The target is the bacterial antitoxin ParD.

Target sequence: MAMVKKSITVTAQQEKWMQAQLASGNYASDSELLRDLIRKEQMRASEIEAIRMKLIEAEKSGLSDKSPSQMLASFKEEASKDGKL

Starting minibinder: GKREEFKNELIEQMREFFKEQGKDEKEFDEKLEYVDELEEEYAMNFSDKAYKRFIETAFKIVFNKIIQ

The predicted pose of the binder on its target:
Amino acid sequence: MAMVKKSITVTAQQEKWMQAQLASGNYASDSELLRDLIRKEQMRASEIEAIRMKLIEAEKSGLSDKSPSQMLASFKEEASKDGKL
Amino acid sequence: GKREEFKNELIEQMREFFKEQGKDEKEFDEKLEYVDELEEEYAMNFSDKAYKRFIETAFKIVFNKIIQ
Repeated sequence: MAMVKKSITVTAQQEKWMQAQLASGNYASDSELLRDLIRKEQMRASEIEAIRMKLIEAEKSGLSDKSPSQMLASFKEEASKDGKL
Repeated sequence: GKREEFKNELIEQMREFFKEQGKDEKEFDEKLEYVDELEEEYAMNFSDKAYKRFIETAFKIVFNKIIQ
């Protein structure tokens, strides 16, 4: 895996927050913390885009008159058919 | 409002089901934030029918993510 070195400047508030994260023991370094933050944002953006694409696709379908409970029942039924339940 | 009540009813029923299934409720809360962001982006001007389509589509994806 190719690694690229980056130098950054952060605000005093950001530095304080970062040091607190390191002190909590969740991360071994600033670099580990930053890589995790970037990865999480990449995953977040990808998941939101996947939903957005399905919303656009769904504009072509007729709309349900389902209640909340009927929607959940249909989610369960579909997942059961897919072997996920 | 009426839309918020509709959405909250679905959220609560999904939360009860996920709790019964032993799923992580914090992960569900995270995905709810994604839906809220998309609602602000897309659904503000929707008719009631389009809003229900948005809710069904978005929450089906969330359901499938959590239940896996």

All structures and binding outcomes here were predicted by computation, and none came from an assay.

## Step 1: L10S and Y34F

In the binder's first helix, L10 lay against target P68 and M71; in the second, Y34 touched target R44, E47 and I48. With both mutations made, the starting design was still predicted to bind better and remained the working design. F34 kept the tyrosine's contacts, but S10 only grazed its partners, so lost hydrophobic packing was the likelier cause.

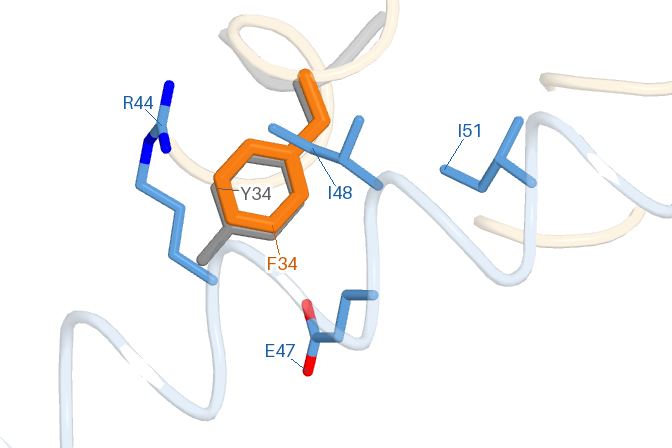
Y34F, with the old side chain gray, the new one orange and target R44, E47, I48 and I51 blue. Only one of the repeated predictions is pictured each time, with dashes for its possible hydrogen bonds; some don't hold up in repeat predictions, and the text doesn't count them.

## Step 2: Y34R and K65M

Binder Y34 rested on target R44, E47 and I48, while K65, in the binder's third helix, hardly reached E47. The computed verdict was neutral for binding, and neither mutation was kept. R34 added a salt bridge to target E47, M65 settled against that residue, and binder E37 met target I48, but these contacts brought no clear benefit.

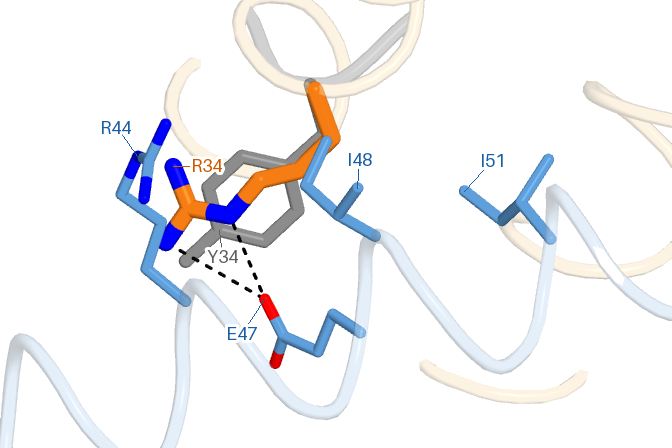
Y34R beside target R44, E47, I48 and I51.

## Step 3: E56L and I67K

On the third helix, binder E56 hydrogen-bonded to target S64, formed a salt bridge with K66 and touched M71 and F75. Binder I67 contacted target L85. Per the model, the pair probably impaired recognition severely, and it was dropped. The binder could no longer be placed reliably. Removing a paired charge or putting a charge against leucine could each have been responsible.

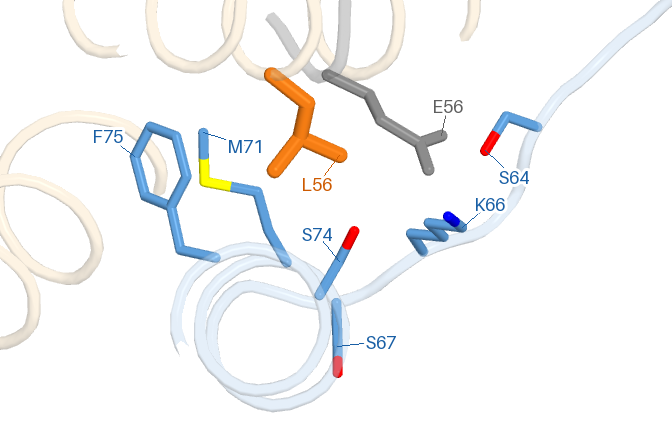
E56L among target S64, K66, M71 and F75.

## Step 4: F6L and I61V

Binder F6, in the first helix, covered target S67, P68 and M71; I61, in the third, met target I51 and K54. With these mutations the working design was predicted to be outperformed, so both were carried forward. L6 touched only target P68, V61 kept both partners, and binder K52 gained a hydrogen bond to the backbone of target K66. Smaller side chains may have let the chains settle together, though neither mutation was tested alone.

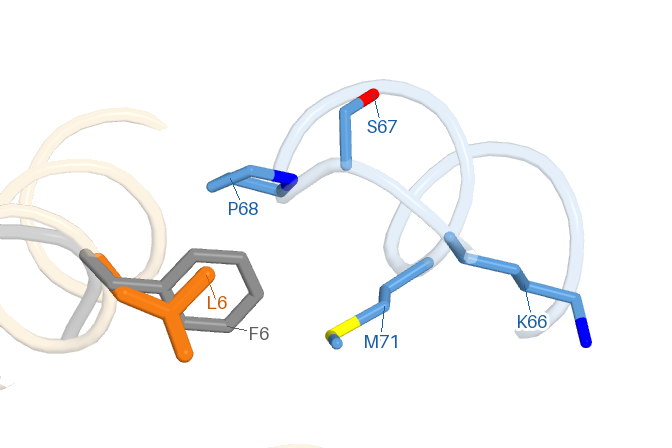
F6L near target K66, S67, P68 and M71.

## Step 5: K31F and E56L

Binder K31, in the second helix, formed a salt bridge with target E47, as binder E56 did with target K66. The change was computed to be strongly destabilizing for binding and was discarded. No dependable bound arrangement emerged. Both mutations removed a charge pair, but sharing E56L with step 3 made that mutation the main suspect.

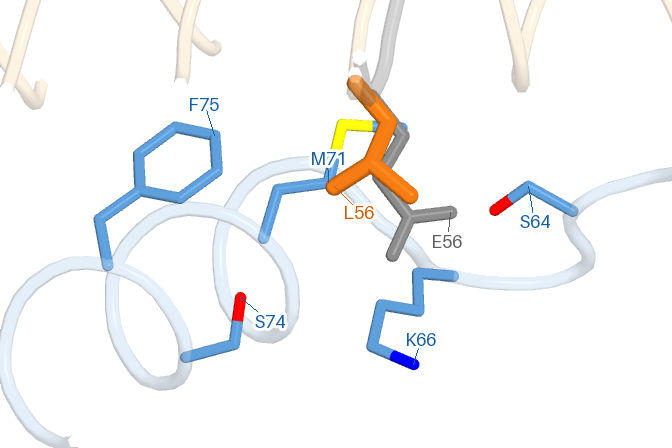
E56L with target S64, K66, M71, S74 and F75.

## Step 6: K31L and R53K

Binder K31 paired with target E47. On the third helix, binder R53 lay along target A58 and L63 and hydrogen-bonded to the S61 backbone. The model indicated that recognition probably suffered, so the working design stood. L31 touched target E47 without a salt bridge, although binder K65 supplied one. K53 still bonded to target S61 but left A58 for G62 and S64. Either rearrangement could explain the loss.

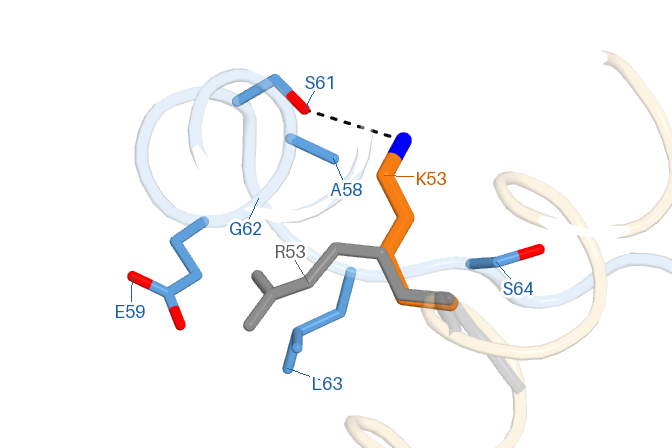
R53K beside target A58, S61, G62, L63 and S64.

## Step 7: Y34R and Y42F

Binder Y34 contacted target R44, E47 and I48, and Y42, in a binder loop, hydrogen-bonded to target R52. Against this variant, the working design was expected to remain the better binder and was retained. R34 sat near the like charge of target R44 with no bridge to E47, and F42 lacked the bonding hydroxyl. Binder L38 also left target R52, and binder R53 lost its backbone bond. Repulsion and lost contacts plausibly combined.

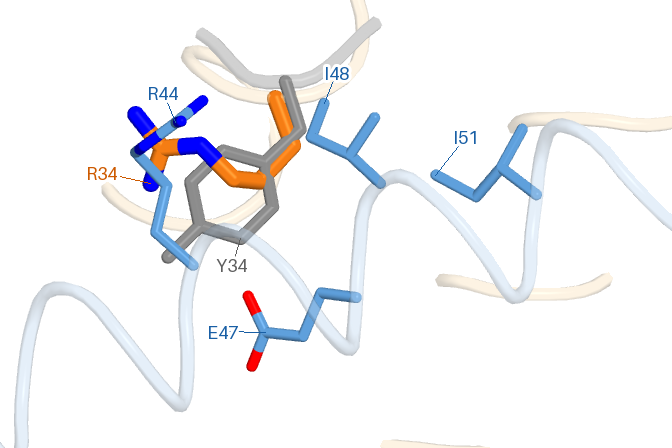
Y34R among target R44, E47, I48 and I51.

## Step 8: K49Y and E56T

Binder K49, early in the third helix, touched target L63, while binder E56 engaged target S64, K66, M71 and F75. The predicted verdict was destabilizing for binding, and the pair was set aside. Y49 still met target L63, though binder R53 no longer did. T56 kept the hydrogen bond to target S64 but lost K66, suggesting that a hydroxyl could not replace the charge.

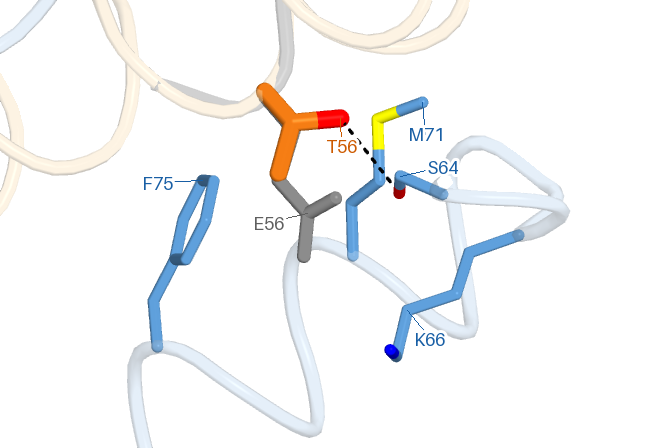
E56T facing target S64, K66, M71 and F75.

## Step 9: E41Y and K49V

Binder E41, in the second helix, formed a salt bridge with target R52, and binder K49 leaned on target L63. According to the model, these mutations probably weakened recognition; neither was adopted. Y41 found no steady partner, while V49 kept its contact. Binder L38 lost target R52, and binder R53 lost target S61 and L63. The missing bridge and these neighboring losses could all have contributed.

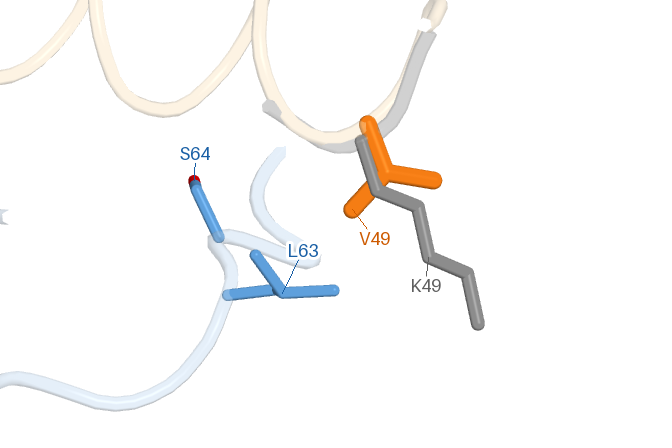
K49V next to target L63 and S64.

## Step 10: Y34R and K65M

The mutations of step 2 returned, now alongside L6 and V61. Binder Y34 still touched target R44, E47 and I48, and binder K65 only brushed E47. The variant was predicted to outperform the working design and replaced it. R34 formed a salt bridge with target E47, M65 lay against the same glutamate, and binder E37 reached target I48, while binder L38 left target R52. Engaging E47 may have helped, but step 2 gained the same contacts, so they did not explain the different outcome.

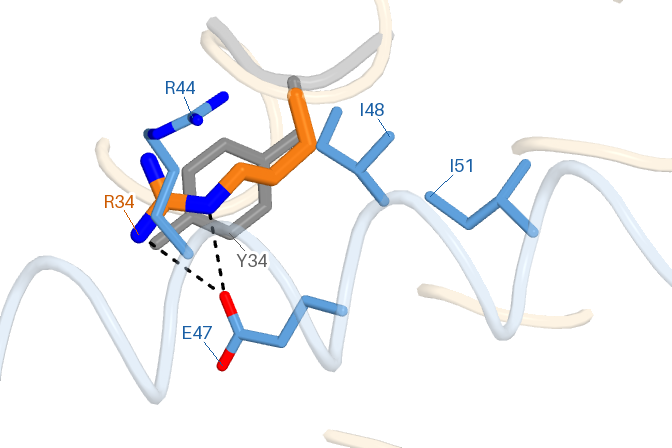
Y34R with target R44, E47, I48 and I51.

## Step 11: K31R and A58S

Binder K31 bridged to target E47, and binder A58, in the third helix, lay at the fringe of target I51 and L55. The change was computed to be neutral for binding and was not kept. R31 preserved the bridge and S58 stayed marginal, although binder R34 lost its packing against target E47. Conserving charge at one site and small size at the other probably limited the effect.

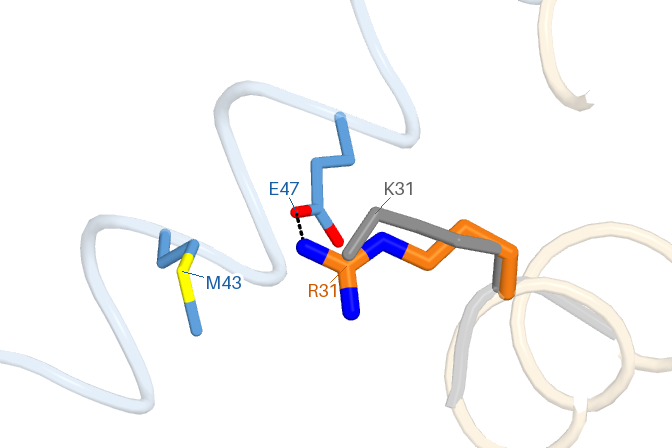
K31R near target M43 and E47.

## Step 12: Y42F and I67L

Binder Y42 now rested on target L55, without its earlier hydrogen bond, and binder I67 touched target L85. Per the model, recognition probably stayed intact, and the working design was unchanged. F42 and binder L38 picked up target R52, and L67 added target K84. Both replacements preserved nonpolar contact, which apparently sufficed.

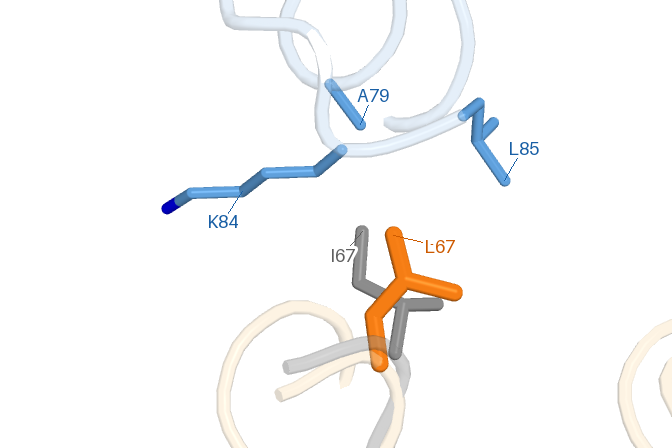
I67L beside target A79, K84 and L85.

## Step 13: R34Q and R53K

Binder R34 bridged to target E47 and touched R44 and I48; binder R53 held target A58, L63 and the S61 backbone. With both arginines replaced, the working design was predicted to be by far the better binder, and it stayed. Q34 traded the bridge for a hydrogen bond and lost target I48, while K53 again left target A58. Weakening two separate patches may account for the size of the drop.

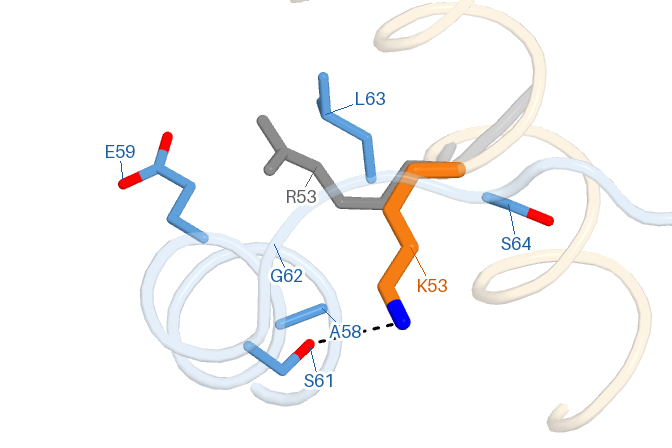
R53K among target A58, S61, L63 and S64.

## Step 14: L10I and R53Q

Binder L10 contacted target P68 and M71, while binder R53 touched target A58 and L63 and bonded to the S61 backbone. The modelled verdict was destabilizing for binding, so both mutations were dropped. I10 lost target M71, and binder Q13 lost its hydrogen bond to target S69. Q53 kept its packing but not the backbone bond. Either site could have borne the cost.

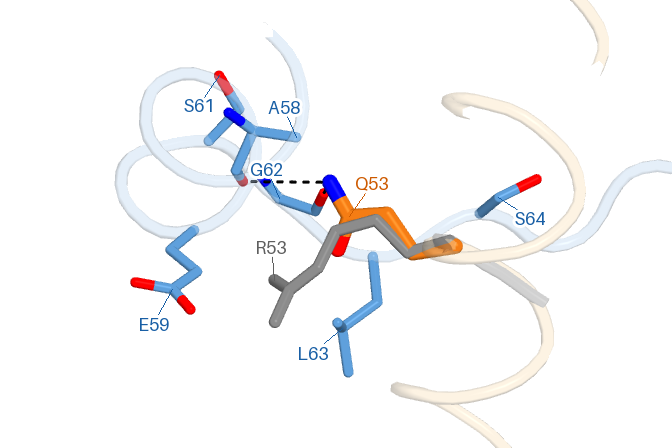
R53Q near target A58, S61 and L63.

## Step 15: Y42F and E56D

Binder Y42 lay on target L55, and binder E56 engaged target S64, K66, M71 and F75. The model suggested that recognition was probably preserved, and the pair was not adopted. F42 moved to target R52. D56 lost target S64 and F75 but kept the K66 bridge, and binder K52 gained a bridge to target D65. Negative charge thus seemed to be what mattered most at position 56, though the added bridge may have compensated.

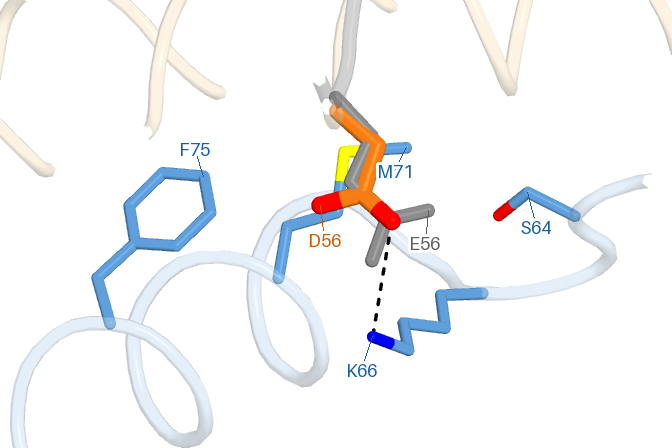
E56D with target S64, K66, M71 and F75.

## Step 16: R53M and K60W

Binder R53 bonded to the backbone of target S61. Further along the third helix, K60 touched target F75 and bridged to E78. With these mutations made, the working design was still expected to bind better and was kept. M53 retained target A58 and L63, and W60 lay against target F75 and E78, but both polar links vanished. New contacts from binder V61 to target A50 and binder N64 to target K84 apparently could not repay that loss.

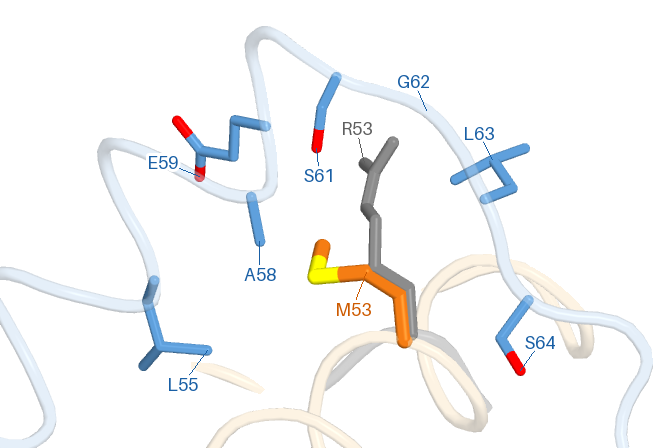
R53M beside target A58, S61 and L63.

## Step 17: F63D and N64I

Late in the third helix, binder F63 nestled against target L72, F75 and K76, while binder N64 skimmed target A79. The predicted verdict was strongly destabilizing for binding, and the variant was discarded. It had no reliable placement on the target. Putting a carboxylate into a largely hydrophobic patch was the likely cause, though N64I could not be excluded.

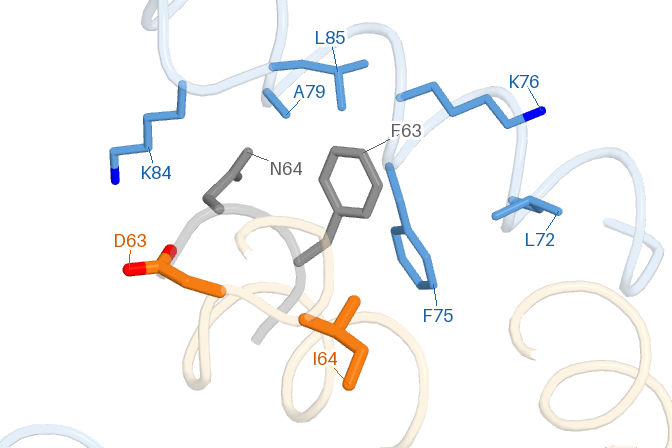
F63D and N64I with target L72, F75, K76 and A79.

## The resulting design and what ParD favored

The best design came from step 10 and carried F6L, Y34R, I61V and K65M. It was predicted to bind far better than the start, with a confidently modelled interface.

Final sequence: GKREELKNELIEQMREFFKEQGKDEKEFDEKLERVDELEEEYAMNFSDKAYKRFIETAFKVVFNMIIQ

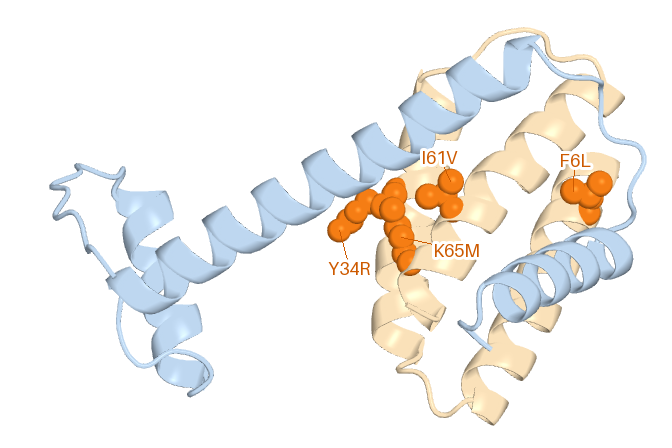
The whole final complex, with the target pale blue, the binder pale orange and side chains that differ from the start as orange spheres.

Because mutations came in pairs, preferences at single positions remain inferences. The predictions favored a third helix with an acid at 56 for target K66, arginine at 53 to reach both target A58 and the S61 backbone, lysine at 60 for target E78, and phenylalanine at 63 against target L72 and F75. On the second helix they favored complementary charges: basic residues at 31 and 34 for target E47, and glutamate at 41 for target R52. Arginine at 34 improved the prediction only together with M65, and only once the smaller L6 and V61 were present. Leucine at 10 suited target P68 and M71.

Conservative swaps at binder positions 31, 42, 56, 58 and 67 were tolerated in the final design without predicted gain. The predictions disfavored removing the charge at 56, replacing R53 even with lysine, trading salt bridges for bulky uncharged side chains, and putting charges at the hydrophobic positions 63 and 67.